# Substitutions in a minibinder against a plasmid stabilization protein

Our target is a plasmid stabilization system protein from the Chryseobacterium group.

Target sequence: MKITISETARISLEEIIDFLQAKWTAKEIAILQTDIRKFRQTMIDDILKHQSLEKFPNIKFTFIGKKQIKLFYEIKTDEIVIKLFWHCKKDPLQLKYLLNKYYKKSEV

Starting minibinder: QNIDQMTDGELVIEILIILMEMPKPIRELIFQALARAKRWSEEHMAALRKVAKGARADPESPENRRALADVLRRVIRELQ

Modelled complex:
């Protein structure tokens, strides 16, 4: 099982890092780094226990960074694709918009 | 996880994680490198593995930051 990261996920991660460097301590950033490393090493059976989105059944998410960030990912045949990093305090309507826009295009 | 045992995709994710502790101009180099090609040469990936070990161990070291940035600049230059 390989793990990859989409362009949208890379862009959203950079935006979060810029925000966190203004707001978070080095210790809090280290927790986020640890959580992403643990996700990368997680066995597929453990990942299948994460919550699914109602409208995008192949899209799952987990919380990272002291539960302040949602990591969205897609399970494909032999690949897990990290799709988006989202700060939980941001507008949920913007999240719904981004999920519709990027994952509809990704599936085409 | 041992950097030498990571796949190329896993290494890219690791470098993104390491770059969280680095100034924005250095972080932007990885995005420029990815824009040049989807896959990098075995030689470039080997150079990245070497500098990533130091950068992960001590990401605030100016020497480790420069080494990583120099390899990323080399990748950008040599991939066109």
């Amino acid at each position: 099982m390989k793990i990859t990261i989409s362009e949208t996920a890379r862009i959203s991660l950079e935006e979060i890092i810029d925000f966190l460097q203004a707001k978070w301590t080095a210790k809090e950033i280290a927790i986020l780094q640890t959580d992403i490393r643990k996700f990368r090493q997680t066995m597929i059976d453990d990942i299948l226990k994460h919550q699914s989105l109602e409208k995008f059944p192949n899209i799952k998410f987990t919380f990272i960074g002291k539960k302040q960030i949602k990591l969205f990912y897609e399970i494909k045949t032999d690949e897990i694709v990290i799709k988006l990093f989202w700060h939980c305090k941001k507008d949920p309507l913007q999240l719904k918009y981004l999920l519709n826009k990027y994952y509809k295009k990704s599936e085409v | 996880q041992n950097i030498d045992q990571m796949t190329d995709g896993e290494l890219v994710i690791e470098i993104l994680i390491i770059l969280m502790e680095m100034p924005k101009p250095i972080r932007e180099l990885i995005f420029q490198a990815l824009a040049r090609a989807k896959r990098w040469s075995e030689e470039h990936m080997a150079a990245l593995r070497k500098v990533a070990k130091g950068a992960r161990a001590d990401p605030e070291s100016p020497e480790n930051r420069r080494a990583l940035a120099d390899v990323l600049r080399r990748v950008i230059r040599e991939l066109q």

Nothing here has been measured: every structure and every effect on binding is a model's prediction.

## I18P

From what the model says, I18P likely diminishes binding. Binder I18, in helix 1, only grazes target Q33 and R37, yet with proline the model cannot place the binder confidently. Proline probably distorts the helix. The starting design remains our parent sequence, which changes only when a design outranks it.

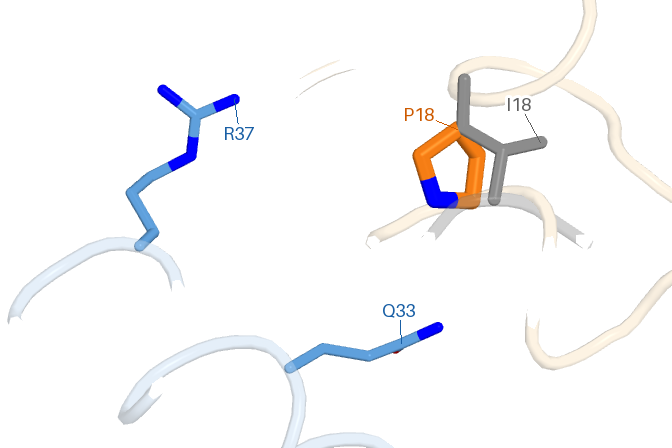
I18P beside target Q33 and R37, with the old side chain gray, the new one orange and target residues blue. The close-ups each come from a single predicted structure, whose polar contacts are dashed; the description keeps to bonds found in a majority of the models.

## R56E

Relative to the parent sequence, R56E seems to leave predicted complex formation unaffected. In helix 3, the binder's arginine brushes target R37, whereas glutamate forms a salt bridge with it. But the pose shifts and binder E14 loses its own bridge to R37, which may cancel the gain. We keep arginine.

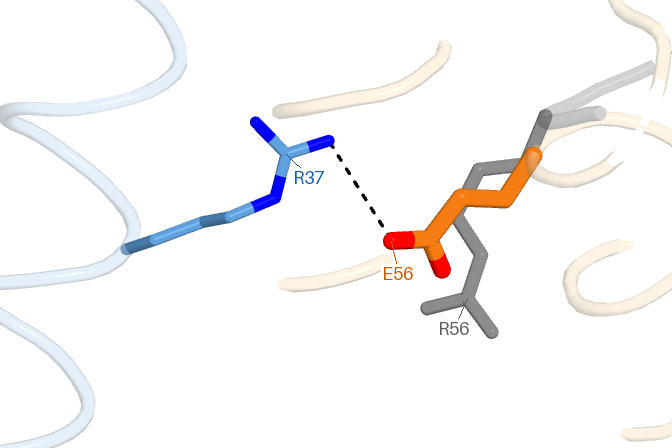
R56E beside target R37.

## I13K

For I13K, the predicted binding outlook is negative. Binder I13, in helix 1, rests against target I5, and lysine gives no reliable pose. Burying a charge beside that hydrophobic strand residue is presumably costly.

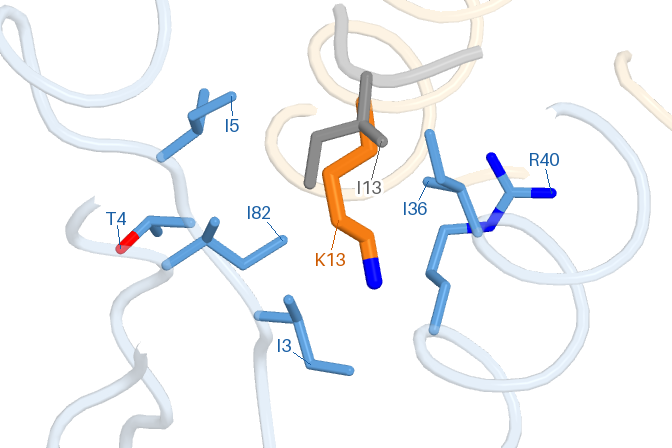
I13K overlaid on the parent pose, near target I3, I5, I36 and I82.

## E14V

When E14V is evaluated for binding, the model's call is unfavorable. Binder E14, in helix 1, forms salt bridges with target R37 and R40 and lies against R40. Valine cannot pair with arginine, which may be why the docking becomes uncertain.

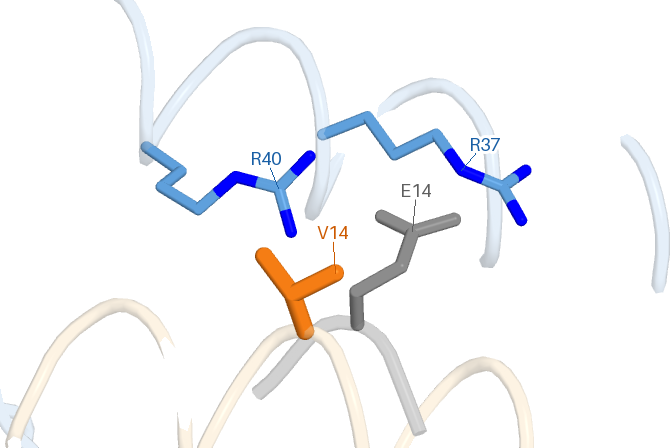
E14V overlaid on the parent pose, with target R37 and R40.

## L16I

Judged against the parent sequence, the L16I design's predicted hold is neither firmer nor looser. The binder's helix 1 leucine packs against target L13, while isoleucine only skims target L13 and I17. Binder I13 also loses target I5. Apparently this lighter hydrophobic contact suffices, but leucine stays.

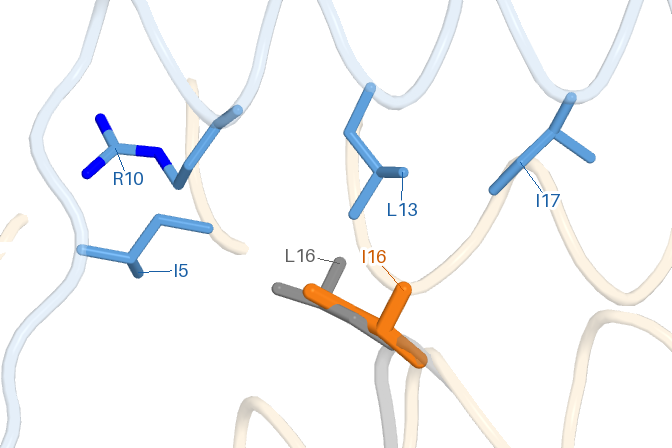
L16I among target I5, R10, L13 and I17.

## R27K

The model says R27K likely weakens binding. From helix 2, binder R27 leans on target I17 and Q21, hydrogen-bonds to that glutamine and forms a salt bridge with target D18. Lysine keeps the charge but yields no dependable complex, suggesting that arginine's reach and flat, hydrogen-bonding tip matter.

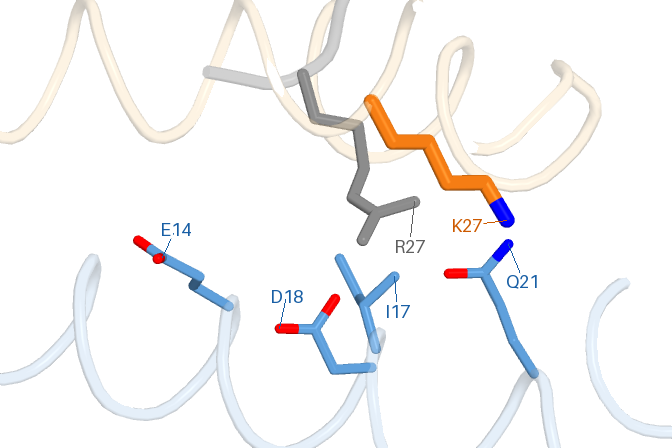
R27K with target E14, I17, D18 and Q21.

## M20V

Compared with the parent sequence, M20V seems to disfavor the modelled complex. Binder M20, in helix 1, nestles against target I17, L32 and Q33, with a backbone hydrogen bond to target Q21. Valine leaves the placement unresolved, probably because it is too short to span this patch.

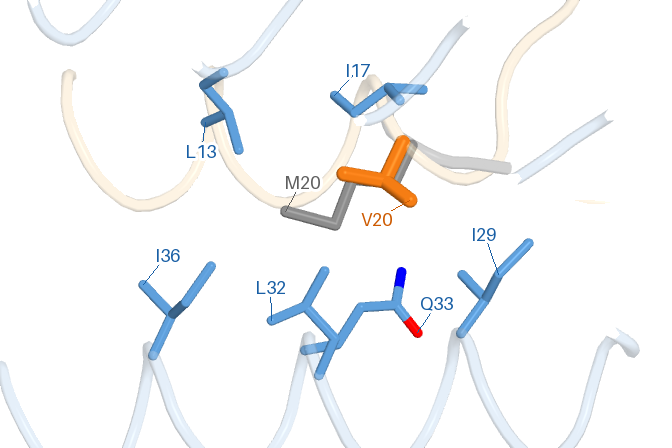
M20V overlaid on the parent pose, near target I17, L32 and Q33.

## L16R

The computed binding outlook for L16R is negative. The binder leucine's contact with target L13 gives way to an uncertain pose. Since isoleucine is tolerated, the trouble may be arginine's charge and length.

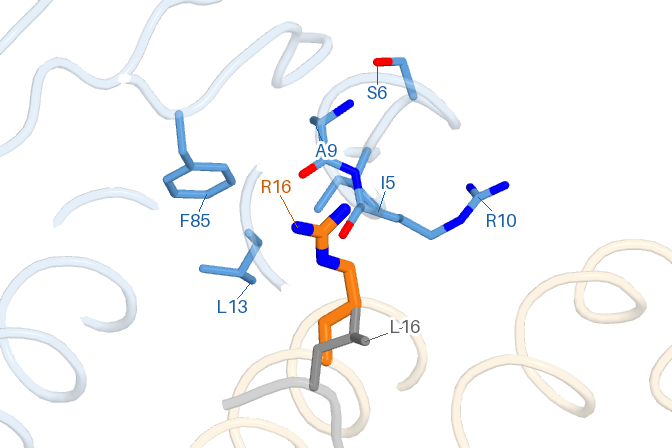
L16R overlaid on the parent pose, near target I5, R10 and L13.

## E14A

For E14A, the predicted effect on binding is unfavorable. Alanine removes the carboxylate that pairs with target R37 and R40, and no convincing pose emerges. Alanine suits helices well, so the missing interactions are the likelier cause.

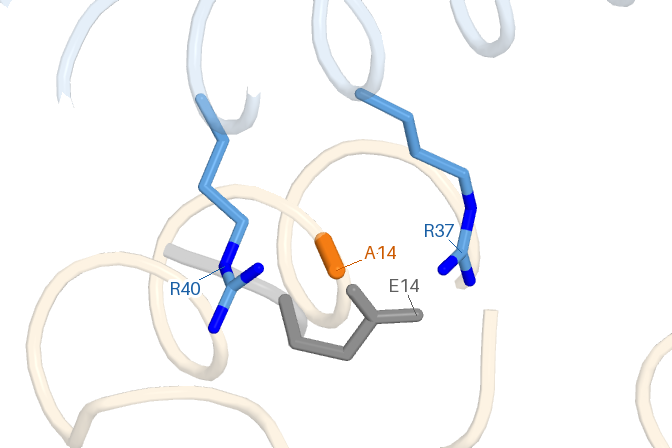
E14A with target R37 and R40.

## E14K

Against the parent sequence, the E14K design's modelled grip is looser. A positive charge now sits where glutamate bridged to target R37 and R40. The model cannot settle on a complex, consistent with lost attraction and perhaps added repulsion.

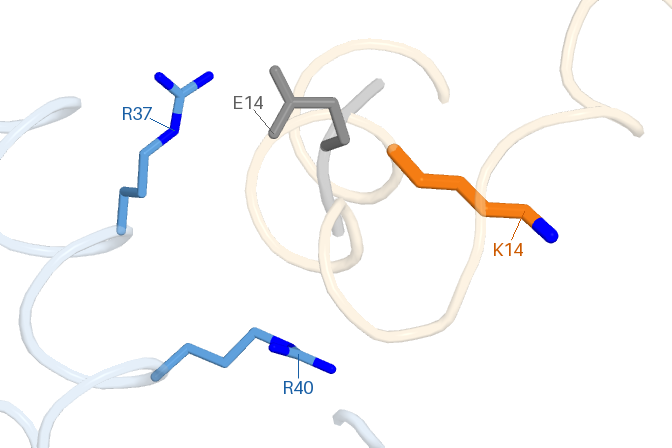
E14K beside target R37 and R40.

## E14Q

According to the model, E14Q likely reduces binding. Glutamine has nearly glutamate's shape, but it cannot form salt bridges with target R37 and R40, and the docking is again doubtful. This comparison points to the negative charge itself.

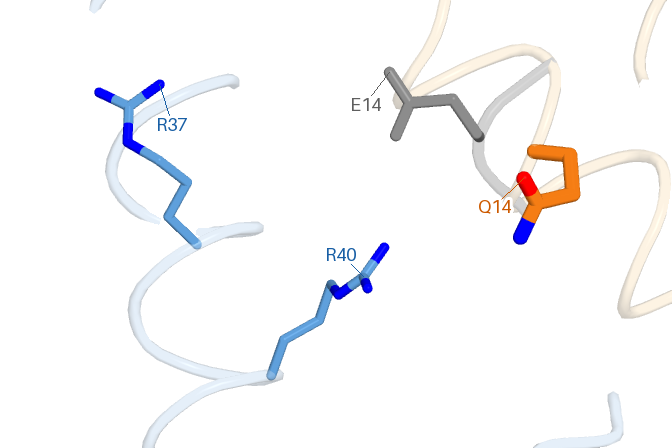
E14Q near target R37 and R40.

## I13V

Relative to the parent sequence, I13V is predicted to disfavor complex formation. Trimming one carbon from the binder side chain that meets target I5 leaves no trustworthy pose. This position seems to need reach as well as hydrophobicity.

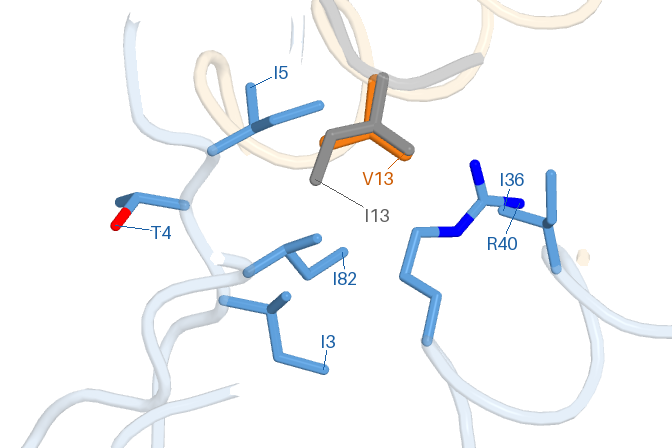
I13V overlaid on the parent pose, near target I3, I5, I36 and I82.

## I13L

For I13L, the modelled binding outlook is positive. Where isoleucine touched target I5, leucine reaches target I3, R40 and I82. The pose shifts: binder E10 gains a backbone hydrogen bond to target R40 and contact with I44, while binder M20 meets target I36. Leucine is the same size but branches farther from the backbone, which may fit better between the target's strands and helix. This design becomes the parent sequence.

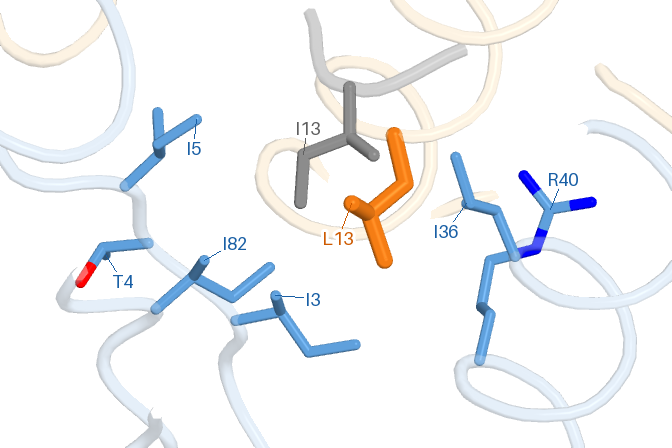
I13L among target I3, I5, I36, R40 and I82.

## A35G

The model's call on binding for A35G is neutral. In helix 2, the binder's alanine hardly reaches target R10, and glycine makes no lasting contact. Changes elsewhere may balance out: binder K24 gains a salt bridge to target D18, for instance, while binder F31 loses target L13. We retain alanine.

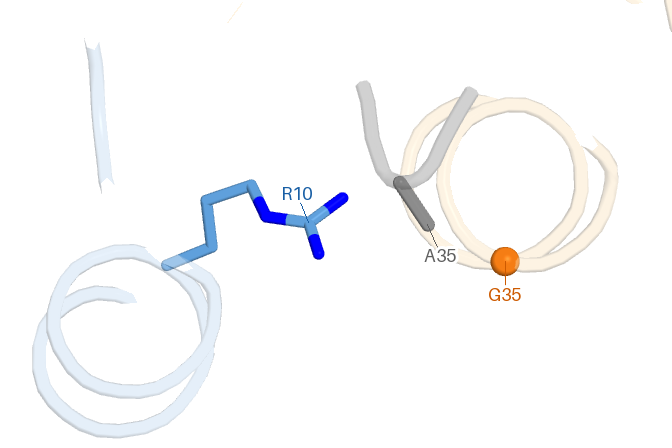
A35G beside target R10.

## E14Y

Judged against the parent sequence, the E14Y design's expected hold is looser. Tyrosine gives up the salt bridges to target R37 and R40, and no clear binding mode remains. Even with binder L13 in place, an aromatic ring seems unable to replace the charge.

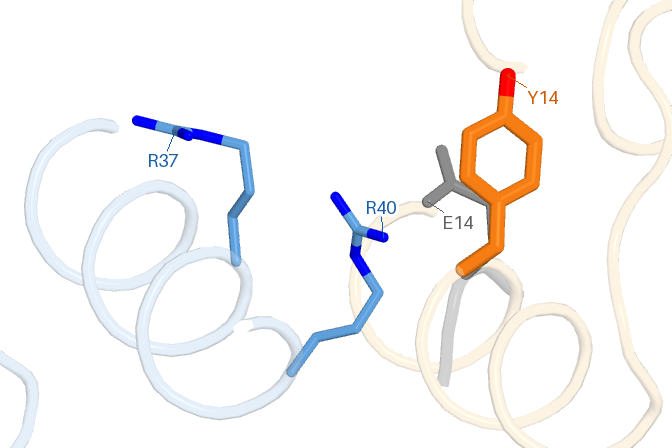
E14Y alongside target R37 and R40.

## E21Q

From what the model says, E21Q likely has no effect on binding. In the current parent sequence, this helix 1 glutamate lies against target Q33. Glutamine keeps that contact and adds a hydrogen bond, perhaps worth little in competition with water. Glutamate stays.

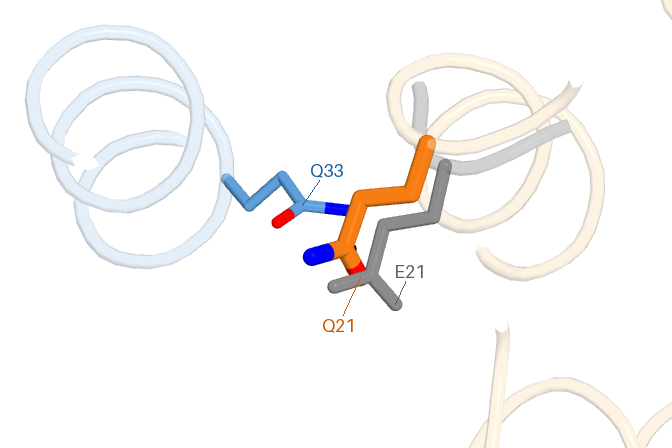
E21Q beside target Q33.

## L19S

Relative to the parent sequence, L19S seems to strongly favor the predicted complex. The binder's helix 1 leucine presses on target I17, which serine only brushes. Elsewhere, binder V12 gains target I5, binder L13 trades target I3 for I36, and binder L16 gains target R10. Binder E10 and M20 lose target I44 and I36, respectively.

A smaller side chain may let the helix seat better, though these contacts do not clearly explain so large a gain. We carry I13L+L19S forward as the parent sequence.

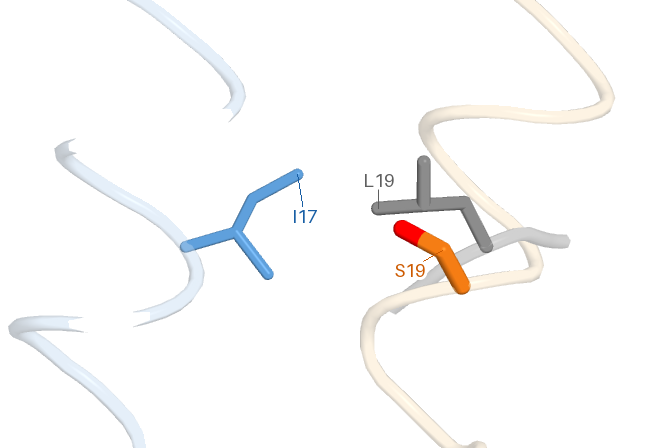
L19S beside target I17.

## I17Q

The predicted binding outlook for I17Q is strongly negative. Binder I17, in helix 1, sits against target Q33, I36 and R37, with a backbone hydrogen bond to Q33. With glutamine, the model finds no credible arrangement. A polar amide probably suits neither target I36 nor the nonpolar stems of its neighbors.

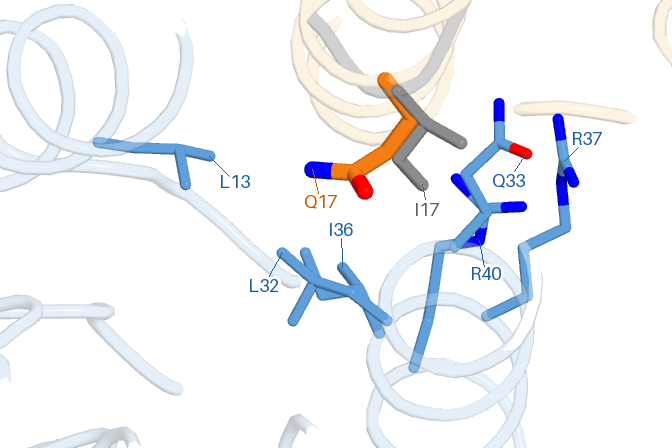
I17Q overlaid on the parent pose, near target Q33, I36 and R37.

## I13L+L19S

The best design overall carries I13L+L19S. It ranks far above the start, and its interface is predicted with confidence.

Final sequence: QNIDQMTDGELVLEILIISMEMPKPIRELIFQALARAKRWSEEHMAALRKVAKGARADPESPENRRALADVLRRVIRELQ

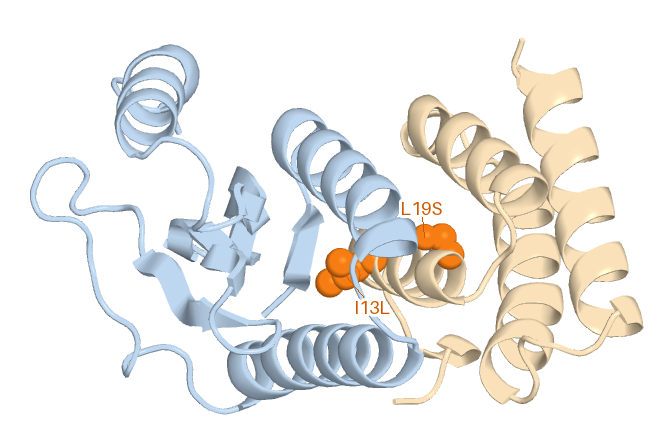
The whole I13L+L19S complex, with the target pale blue, the binder pale orange and the substituted side chains as orange spheres.

So what does this target want from a binder? The predictions favor a hydrophobic face on helix 1. That means leucine at binder position 13 against target I36 and I82, leucine or isoleucine at 16 near target L13, isoleucine at 17 against target Q33, I36 and R37, and methionine at 20 reaching target I17, I29 and L32. Beside that face, at binder position 19, they strongly prefer serine to leucine.

They also favor specific charged partners: glutamate at binder position 14 for target R37 and R40, and arginine at 27 for target D18 and Q21. Binder positions 21, 35 and 56 tolerate the substitutions tried, and an added hydrogen bond or salt bridge need not improve a design.

Finally, the predictions argue against proline at binder position 18, positive charge at 13 or 16, a short valine at 13 or 20, a polar amide at 17, lysine at 27, and giving up the negative charge at 14.